# An antibody Fv against a PadR family regulator

The surface this antibody covers is made of helices, neighboring strands and short loops, where small alanines lie among charged side chains. It belongs to a PadR family transcriptional regulator from Actinomycetes.

Target sequence: MTKQRRSREGLARFGEPGALVLLALSDGPKHGYAITADVKEQTGMQLGPGTLYGSLSKLVDRGLIVALPSEERRRPYEITPAGREALAAHLESWSRVVSTGGRRLGWA

Starting design: VH: EVQLQQSGAELVRPGASVKLSCTTSGFDITFAIIHWVKQRPEQGLEWIGRLFLEYNYLKYDPKFQGKATITVDTSSNTAYLHLSSLTSEDTAVYYCDGEEPRNIPYYWGPGTSVTVSS VL: DIVMTQSPSSLTVTTGEKVTMTCKSSQSFKSSSSSYSYITWYQQKPGQSPKLLIYWASNRASGVPDRFTGSGSGTDFTLSISGVQAEDLAVYYCQNQYGIPHTFGAGTKLELK

This is the structural model for those sequences.
Amino acid sequence: MTKQRRSREGLARFGEPGALVLLALSDGPKHGYAITADVKEQTGMQLGPGTLYGSLSKLVDRGLIVALPSEERRRPYEITPAGREALAAHLESWSRVVSTGGRRLGWA
Amino acid sequence: EVQLQQSGAELVRPGASVKLSCTTSGFDITFAIIHWVKQRPEQGLEWIGRLFLEYNYLKYDPKFQGKATITVDTSSNTAYLHLSSLTSEDTAVYYCDGEEPRNIPYYWGPGTSVTVSS
Amino acid sequence: DIVMTQSPSSLTVTTGEKVTMTCKSSQSFKSSSSSYSYITWYQQKPGQSPKLLIYWASNRASGVPDRFTGSGSGTDFTLSISGVQAEDLAVYYCQNQYGIPHTFGAGTKLELK
Repeated sequence: MTKQRRSREGLARFGEPGALVLLALSDGPKHGYAITADVKEQTGMQLGPGTLYGSLSKLVDRGLIVALPSEERRRPYEITPAGREALAAHLESWSRVVSTGGRRLGWA
Repeated sequence: EVQLQQSGAELVRPGASVKLSCTTSGFDITFAIIHWVKQRPEQGLEWIGRLFLEYNYLKYDPKFQGKATITVDTSSNTAYLHLSSLTSEDTAVYYCDGEEPRNIPYYWGPGTSVTVSS
Repeated sequence: DIVMTQSPSSLTVTTGEKVTMTCKSSQSFKSSSSSYSYITWYQQKPGQSPKLLIYWASNRASGVPDRFTGSGSGTDFTLSISGVQAEDLAVYYCQNQYGIPHTFGAGTKLELK
């Protein structure tokens, strides 16, 4: 159970929508459209509206981002210190996957 | 409500190791960030490191790498601080501090006094 | 590493006075569009664990009296106590929550005359 779960969760976290949202917010607050645009620009991945708002709701509920006062019906979000640490954890996990994969594929 | 309980005072000789415990109640340690903080007599607070349990993500102040090791047993809601190769510089009170990001509170344990003497 | 510089190192006052102490970071915590600076203030009374007073520079933690006020942004932060009480005898610490290591300031010791 634990061994199998750890292996599955590591792979399941690769490209996780929550982590992509945290990445988009890592350089400053953004509203939903700007988050989607940044994720697409930086990673090539497209977050659909349902996935985006589901991720935002979960991240707010977890204290990893905070909603800022709205401007003209657009609500910007800001990453919190805990959110930055969660992002760093995702990046370190991703880095280990890339390193292992590169080694097995014979990258330099 | 939310409480952090820490193990009792330790009297140890130089060169030994100790393992301090911090047991949480009133919240699920799985979603917490557990910090450890050192306070020497007549000195301020020093951040040792933390474990973000959900992500199994450990970070230490470089000053404490090789000295301190943070682990957790989720089945008992207990975090541990292992201190190795003790010297008189390790004589201090060691606090655990539980951070729950959803509520932005910091819950401090009562501290564990460690005295290293020959 | 972010260095947190507190001043003064100690203060001696009488009850009822207003007290101001500062915390200066080596690096700004505020983004251009954010209202928040990720710094905390703690109170440590003699023989006790630290207790959270202020989070994100200016937000009082639950149960903290109104006489405690945090302010500041950028690199300069202030903790003020209006009408100091005997129970406020403590060392006050600021801590950076923005980056690792989460360094503390050296503390400001408040003593009563």

Binder residues carry H: for the heavy chain or L: for the light, and target residues have no prefix. Numbering runs sequentially along each chain and follows no antibody scheme. Nothing here is measured; all structures and outcomes are predictions.

At the start, CDR-H2 lies along the helix bearing E85, A86, A89 and E92, CDR-H3 sits by D61 and R62, and CDR-L1 meets the strand at E78. Each round tests several substitutions on the working design, the best one so far.

## The helix face and the D61 edge

Round 1 makes H:Y57W, H:R102L, L:S34R and L:Y98R, and predicted affinity is far lower. All four original residues touch the target, with hydrogen bonds from H:Y57 to E92, L:S34 to E78 and L:Y98 to R84. The variant cannot be placed reliably, so repulsion between L:R98 and R84 is only one possible cause.

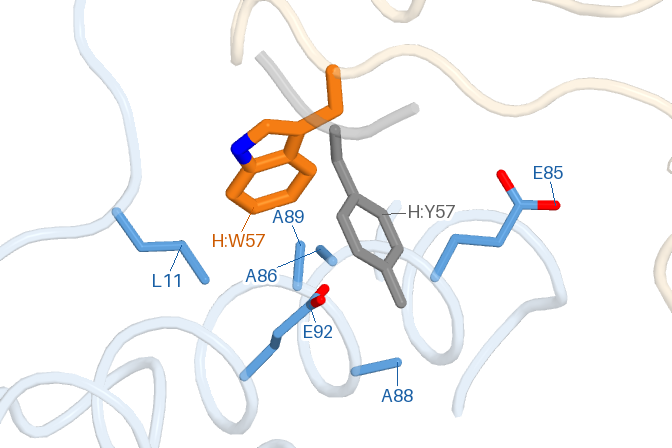
H:Y57W near A88, A89 and E92, with the old side chain gray, the new one orange and target residues blue. These views use one predicted model apiece and draw its polar contacts as dashes; the discussion ignores those that don't recur across predictions.

With H:R102K, L:S31N and L:I100S in round 2, predicted binding is improved. Where the arginine rested against D61 and R62, the lysine forms a salt bridge with D61, a plausible source of the gain. Both light-chain replacements only graze the target, though L:S33 gains a hydrogen bond to the D27 backbone. All three substitutions enter the working design.

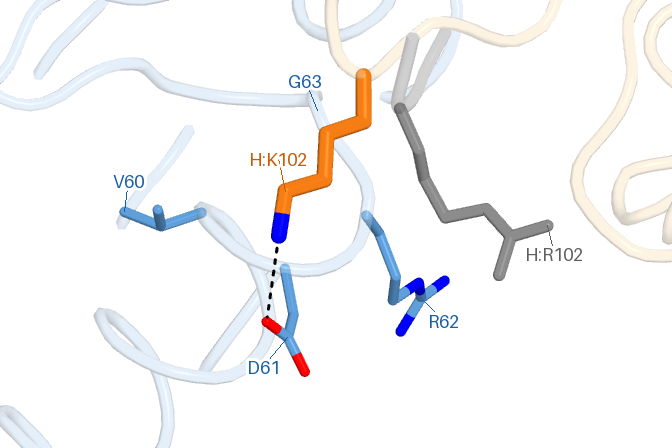
H:R102K beside D61, R62 and G63.

Round 3 combines H:Y55E, L:S35N, L:Y38D and L:Y98V, giving what is expected to be a much weaker binder. H:Y55 had covered A86, A89 and H90, while L:S35 and L:Y38 hydrogen-bonded to E78. No dependable pose emerges, but trading rings for carboxylates probably sacrifices packing and puts negative charge near E78.

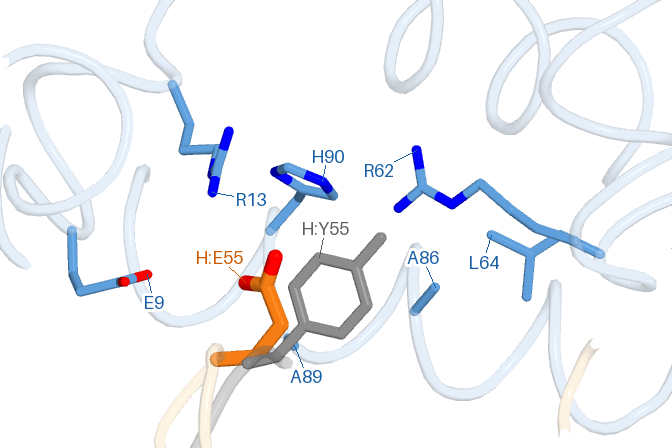
H:Y55E near R62, A86, A89 and H90, with the variant laid onto the earlier design's pose.

In round 4, H:F52N, H:P101G, H:K102R and L:S34K sharply reduce predicted binding. In the working design, H:F52 lies against L64, A82, E85 and A86, and H:P101 against G63 and A82. The variant's placement is uncertain, although asparagine and glycine would offer this patch less nonpolar surface.

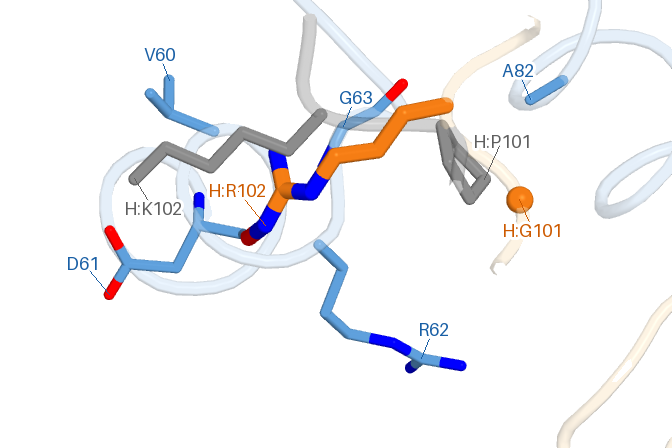
H:K102R and H:P101G near D61, R62, G63 and A82.

## The heavy-chain loops and their margins

Round 5 introduces H:T30D, H:N56D and H:E100I; predicted binding is essentially unchanged. None of these positions holds a steady target contact before or after. The bond from L:S33 to D27 disappears, suggesting that it matters little. The working design stays as it is.

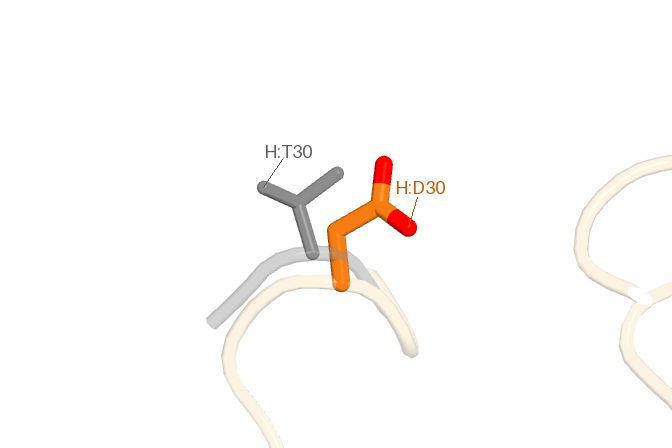
H:T30D, with no target residue close enough to draw.

After H:K102R, H:N103D, L:S33G and L:G99S in round 6, predicted affinity is about the same. The D61 salt bridge and the D27 hydrogen bond go, and L:S35 loses contacts, while H:R102 rests on D61 and R62 and L:Y98 settles against R84. The salt bridge thus seems dispensable in this combination. Nothing is carried forward.

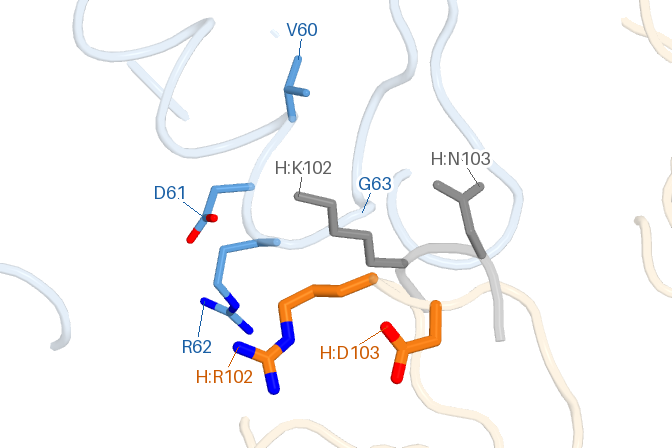
H:K102R and H:N103D beside D61 and R62.

Round 7 brings H:P101R, L:S33G and L:S34N, and the model finds the variant less likely to bind. Arginine makes no steady contact where proline fitted against G63 and A82, and neighboring H:K102 loses its packing on D61. L:N34 does lean on E78, apparently without making up the loss. Proline's rigid ring may help shape CDR-H3.

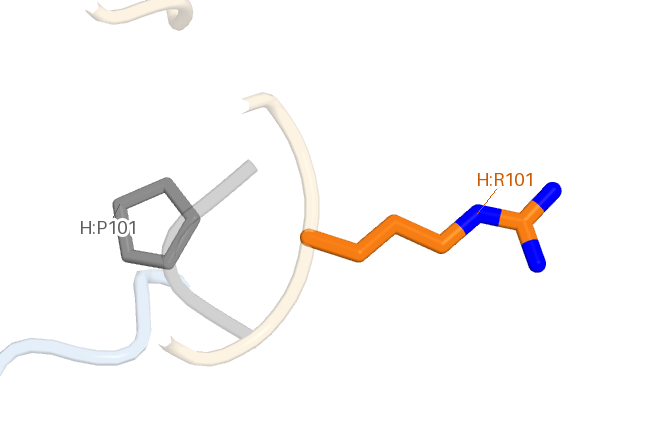
H:P101R, with the old binder laid onto the new pose and no target residue near enough to draw.

For round 8, the substitutions are H:F52Y, H:E54R and L:G99S, and predicted affinity is much lower. The salt bridge from H:E54 to R62 gives way to two arginines close together, which likely repel. H:Y52 keeps only L64 among the phenylalanine's partners, and H:Y55 loses A89 and H90, so poorer packing may also contribute.

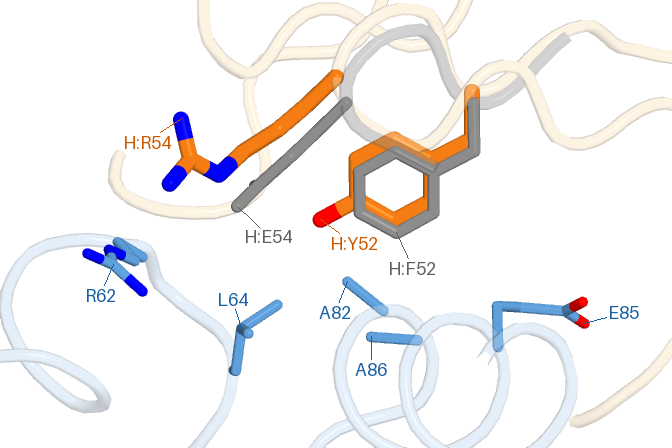
H:F52Y and H:E54R near R62, L64, A82, E85 and A86.

## The strands and the interface rim

Round 9 makes H:L53I, H:N56D, L:S33G and L:Y36I, and the result is expected to be a stronger binder. L:I36 lies against E78, whereas the tyrosine covered V66 and L68. L:Y98 gains packing on R84, while the D27 bond and the contact of L:S35 with L68 are lost. Neither heavy-chain position steadily touches the target. CDR-L1 may fit better with smaller side chains, but no substitution is isolated. All four are kept.

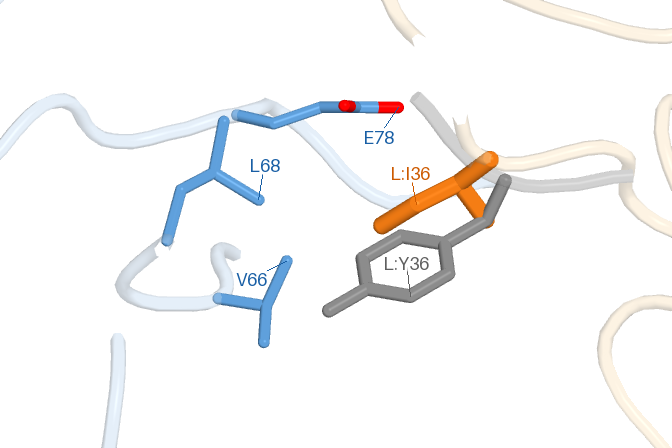
L:Y36I beside V66, L68 and E78.

With H:T30D, H:A32S, H:I104H and L:Q97T in round 10, predicted affinity is higher. The heavy-chain positions have no steady target contact in either form, and L:T97 only brushes P81, as the glutamine did. The contacts do not explain the gain. These four join the working design.

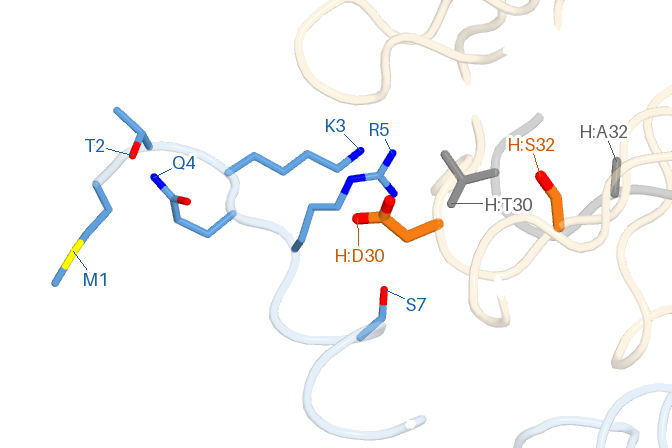
H:T30D and H:A32S near the target's N-terminal residues, including M1, R5 and S7.

## Around E85, E78 and R62

Round 11 tests H:R50H, H:F52N, H:Y57M and H:K102F; predicted binding is reduced. The salt bridges from H:R50 to E85 and H:K102 to D61 are lost, with H:F102 resting on R62 instead. H:H50 and H:N52 hydrogen-bond to E85, but the packing of H:F52 is gone, and H:M57 misses A88 and E92. Neutral hydrogen bonds seem a poor exchange for charge pairs and broad rings.

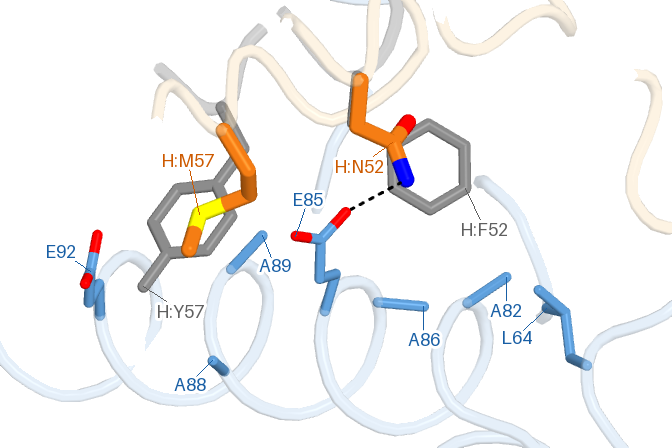
H:Y57M and H:F52N along A82, E85, A86, A89 and E92.

Round 12 restores starting residues through H:I53L, H:K102R, L:N31S and L:I36Y, and predicted affinity is lower. By now, L:N31 in the working design hydrogen-bonds to E78, R84 and the I79 backbone, whereas the shorter serine scarcely reaches R84. The D61 salt bridge also goes, and L:Y36 returns to V66 and L68. The lost asparagine network is a likely contributor.

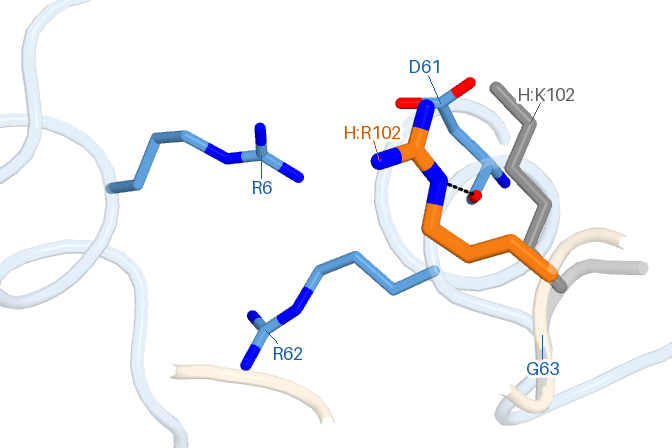
H:K102R near R6, D61 and R62.

In round 13, H:F52Y, H:Y57K, L:S34G and L:Y38L leave the design far less likely to bind, by the model. H:K57 forms a salt bridge with E92 but covers less helix, and H:Y52 loses A86. The hydrogen bonds from L:S34 and L:Y38 to E78 vanish. The binder shifts, and although L:S35 and L:I36 pick up bonds to E78, these apparently cannot replace the original fit.

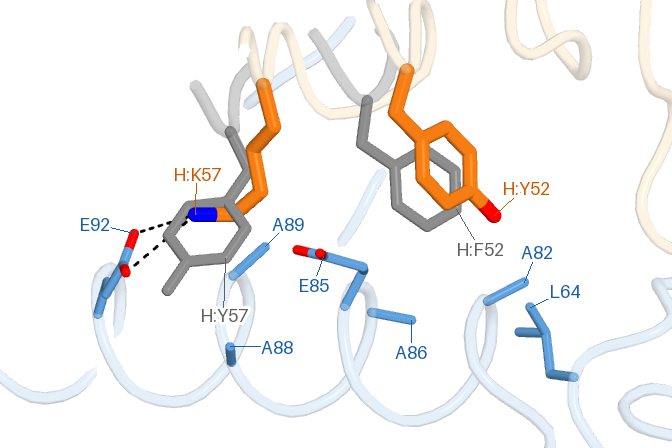
H:Y57K and H:F52Y near A82, E85, A89 and E92.

Round 14 applies H:D28S, H:E54V, L:N31Y and L:S32D, and a weaker binder is expected. Valine cannot keep the salt bridge to R62. L:Y31 packs more widely and still bonds to R84, but gives up the hydrogen bonds to E78 and I79. The other two positions make little or no contact. Added packing seems not to repay the lost polar pairings.

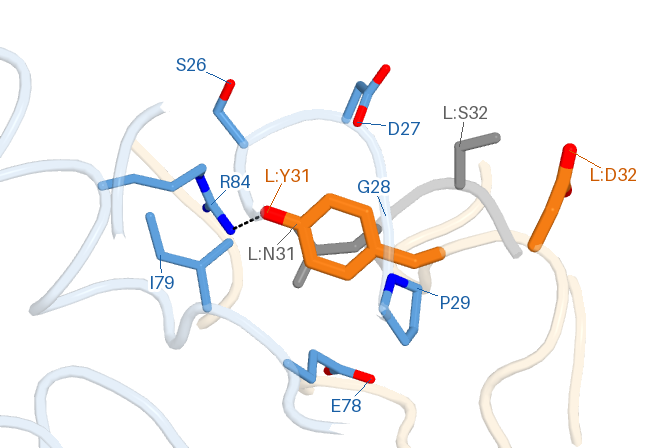
L:N31Y and L:S32D among G28, P29, E78, I79 and R84.

With H:F31H, H:D56E and L:G33L in round 15, predicted binding is greatly reduced. Histidine keeps the phenylalanine's contact with R62, and H:E56 has no steady partner. Leucine presses on D27 where glycine merely brushed P29, and L:N31 loses its hold on E78 and I79 as L:S35 bonds to E78. The added bulk may rearrange CDR-L1, though the heavy-chain substitutions could share the blame.

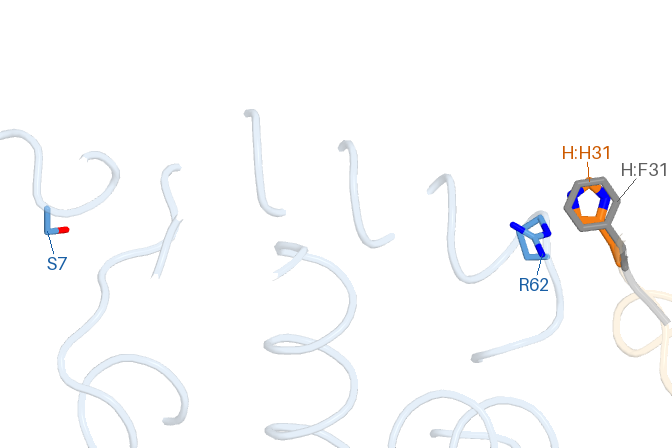
H:F31H beside S7 and R62.

## The whole interface

The best design overall is the working design from round 10, which carries the substitutions of rounds 2, 9 and 10. Its predicted affinity is far higher than that of the start, and its interface is modelled with moderate confidence.

Final design: VH: EVQLQQSGAELVRPGASVKLSCTTSGFDIDFSIIHWVKQRPEQGLEWIGRLFIEYDYLKYDPKFQGKATITVDTSSNTAYLHLSSLTSEDTAVYYCDGEEPKNHPYYWGPGTSVTVSS VL: DIVMTQSPSSLTVTTGEKVTMTCKSSQSFKNSGSSISYITWYQQKPGQSPKLLIYWASNRASGVPDRFTGSGSGTDFTLSISGVQAEDLAVYYCQNTYGSPHTFGAGTKLELK

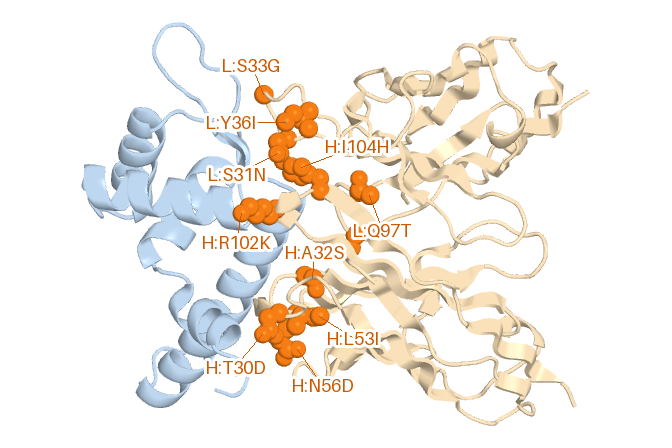
The final complex, with the target pale blue, the binder pale orange and side chains that differ from the start as orange spheres.

On the alanine-rich helix, the predictions favor the broad rings of H:F52, H:Y55 and H:Y57, with compact H:P101 against G63 and A82. Around them, they favor complementary charges: H:R50 for E85, H:E54 for R62 and, less decisively, H:K102 for D61. H:F31 and L:Y98 add aromatic packing on R62 and R84, respectively. At E78, the favored partners are the hydrogen-bond donors L:N31, L:S34 and L:Y38, with nonpolar L:I36 alongside and a small residue at L:33.

Because the substitutions come in groups, each preference is an inference. The predictions argue against placing like charges beside R62 or E78, replacing the CDR-H2 rings or H:P101, and crowding CDR-L1 or stripping it of its donors, even when the change brings a new contact.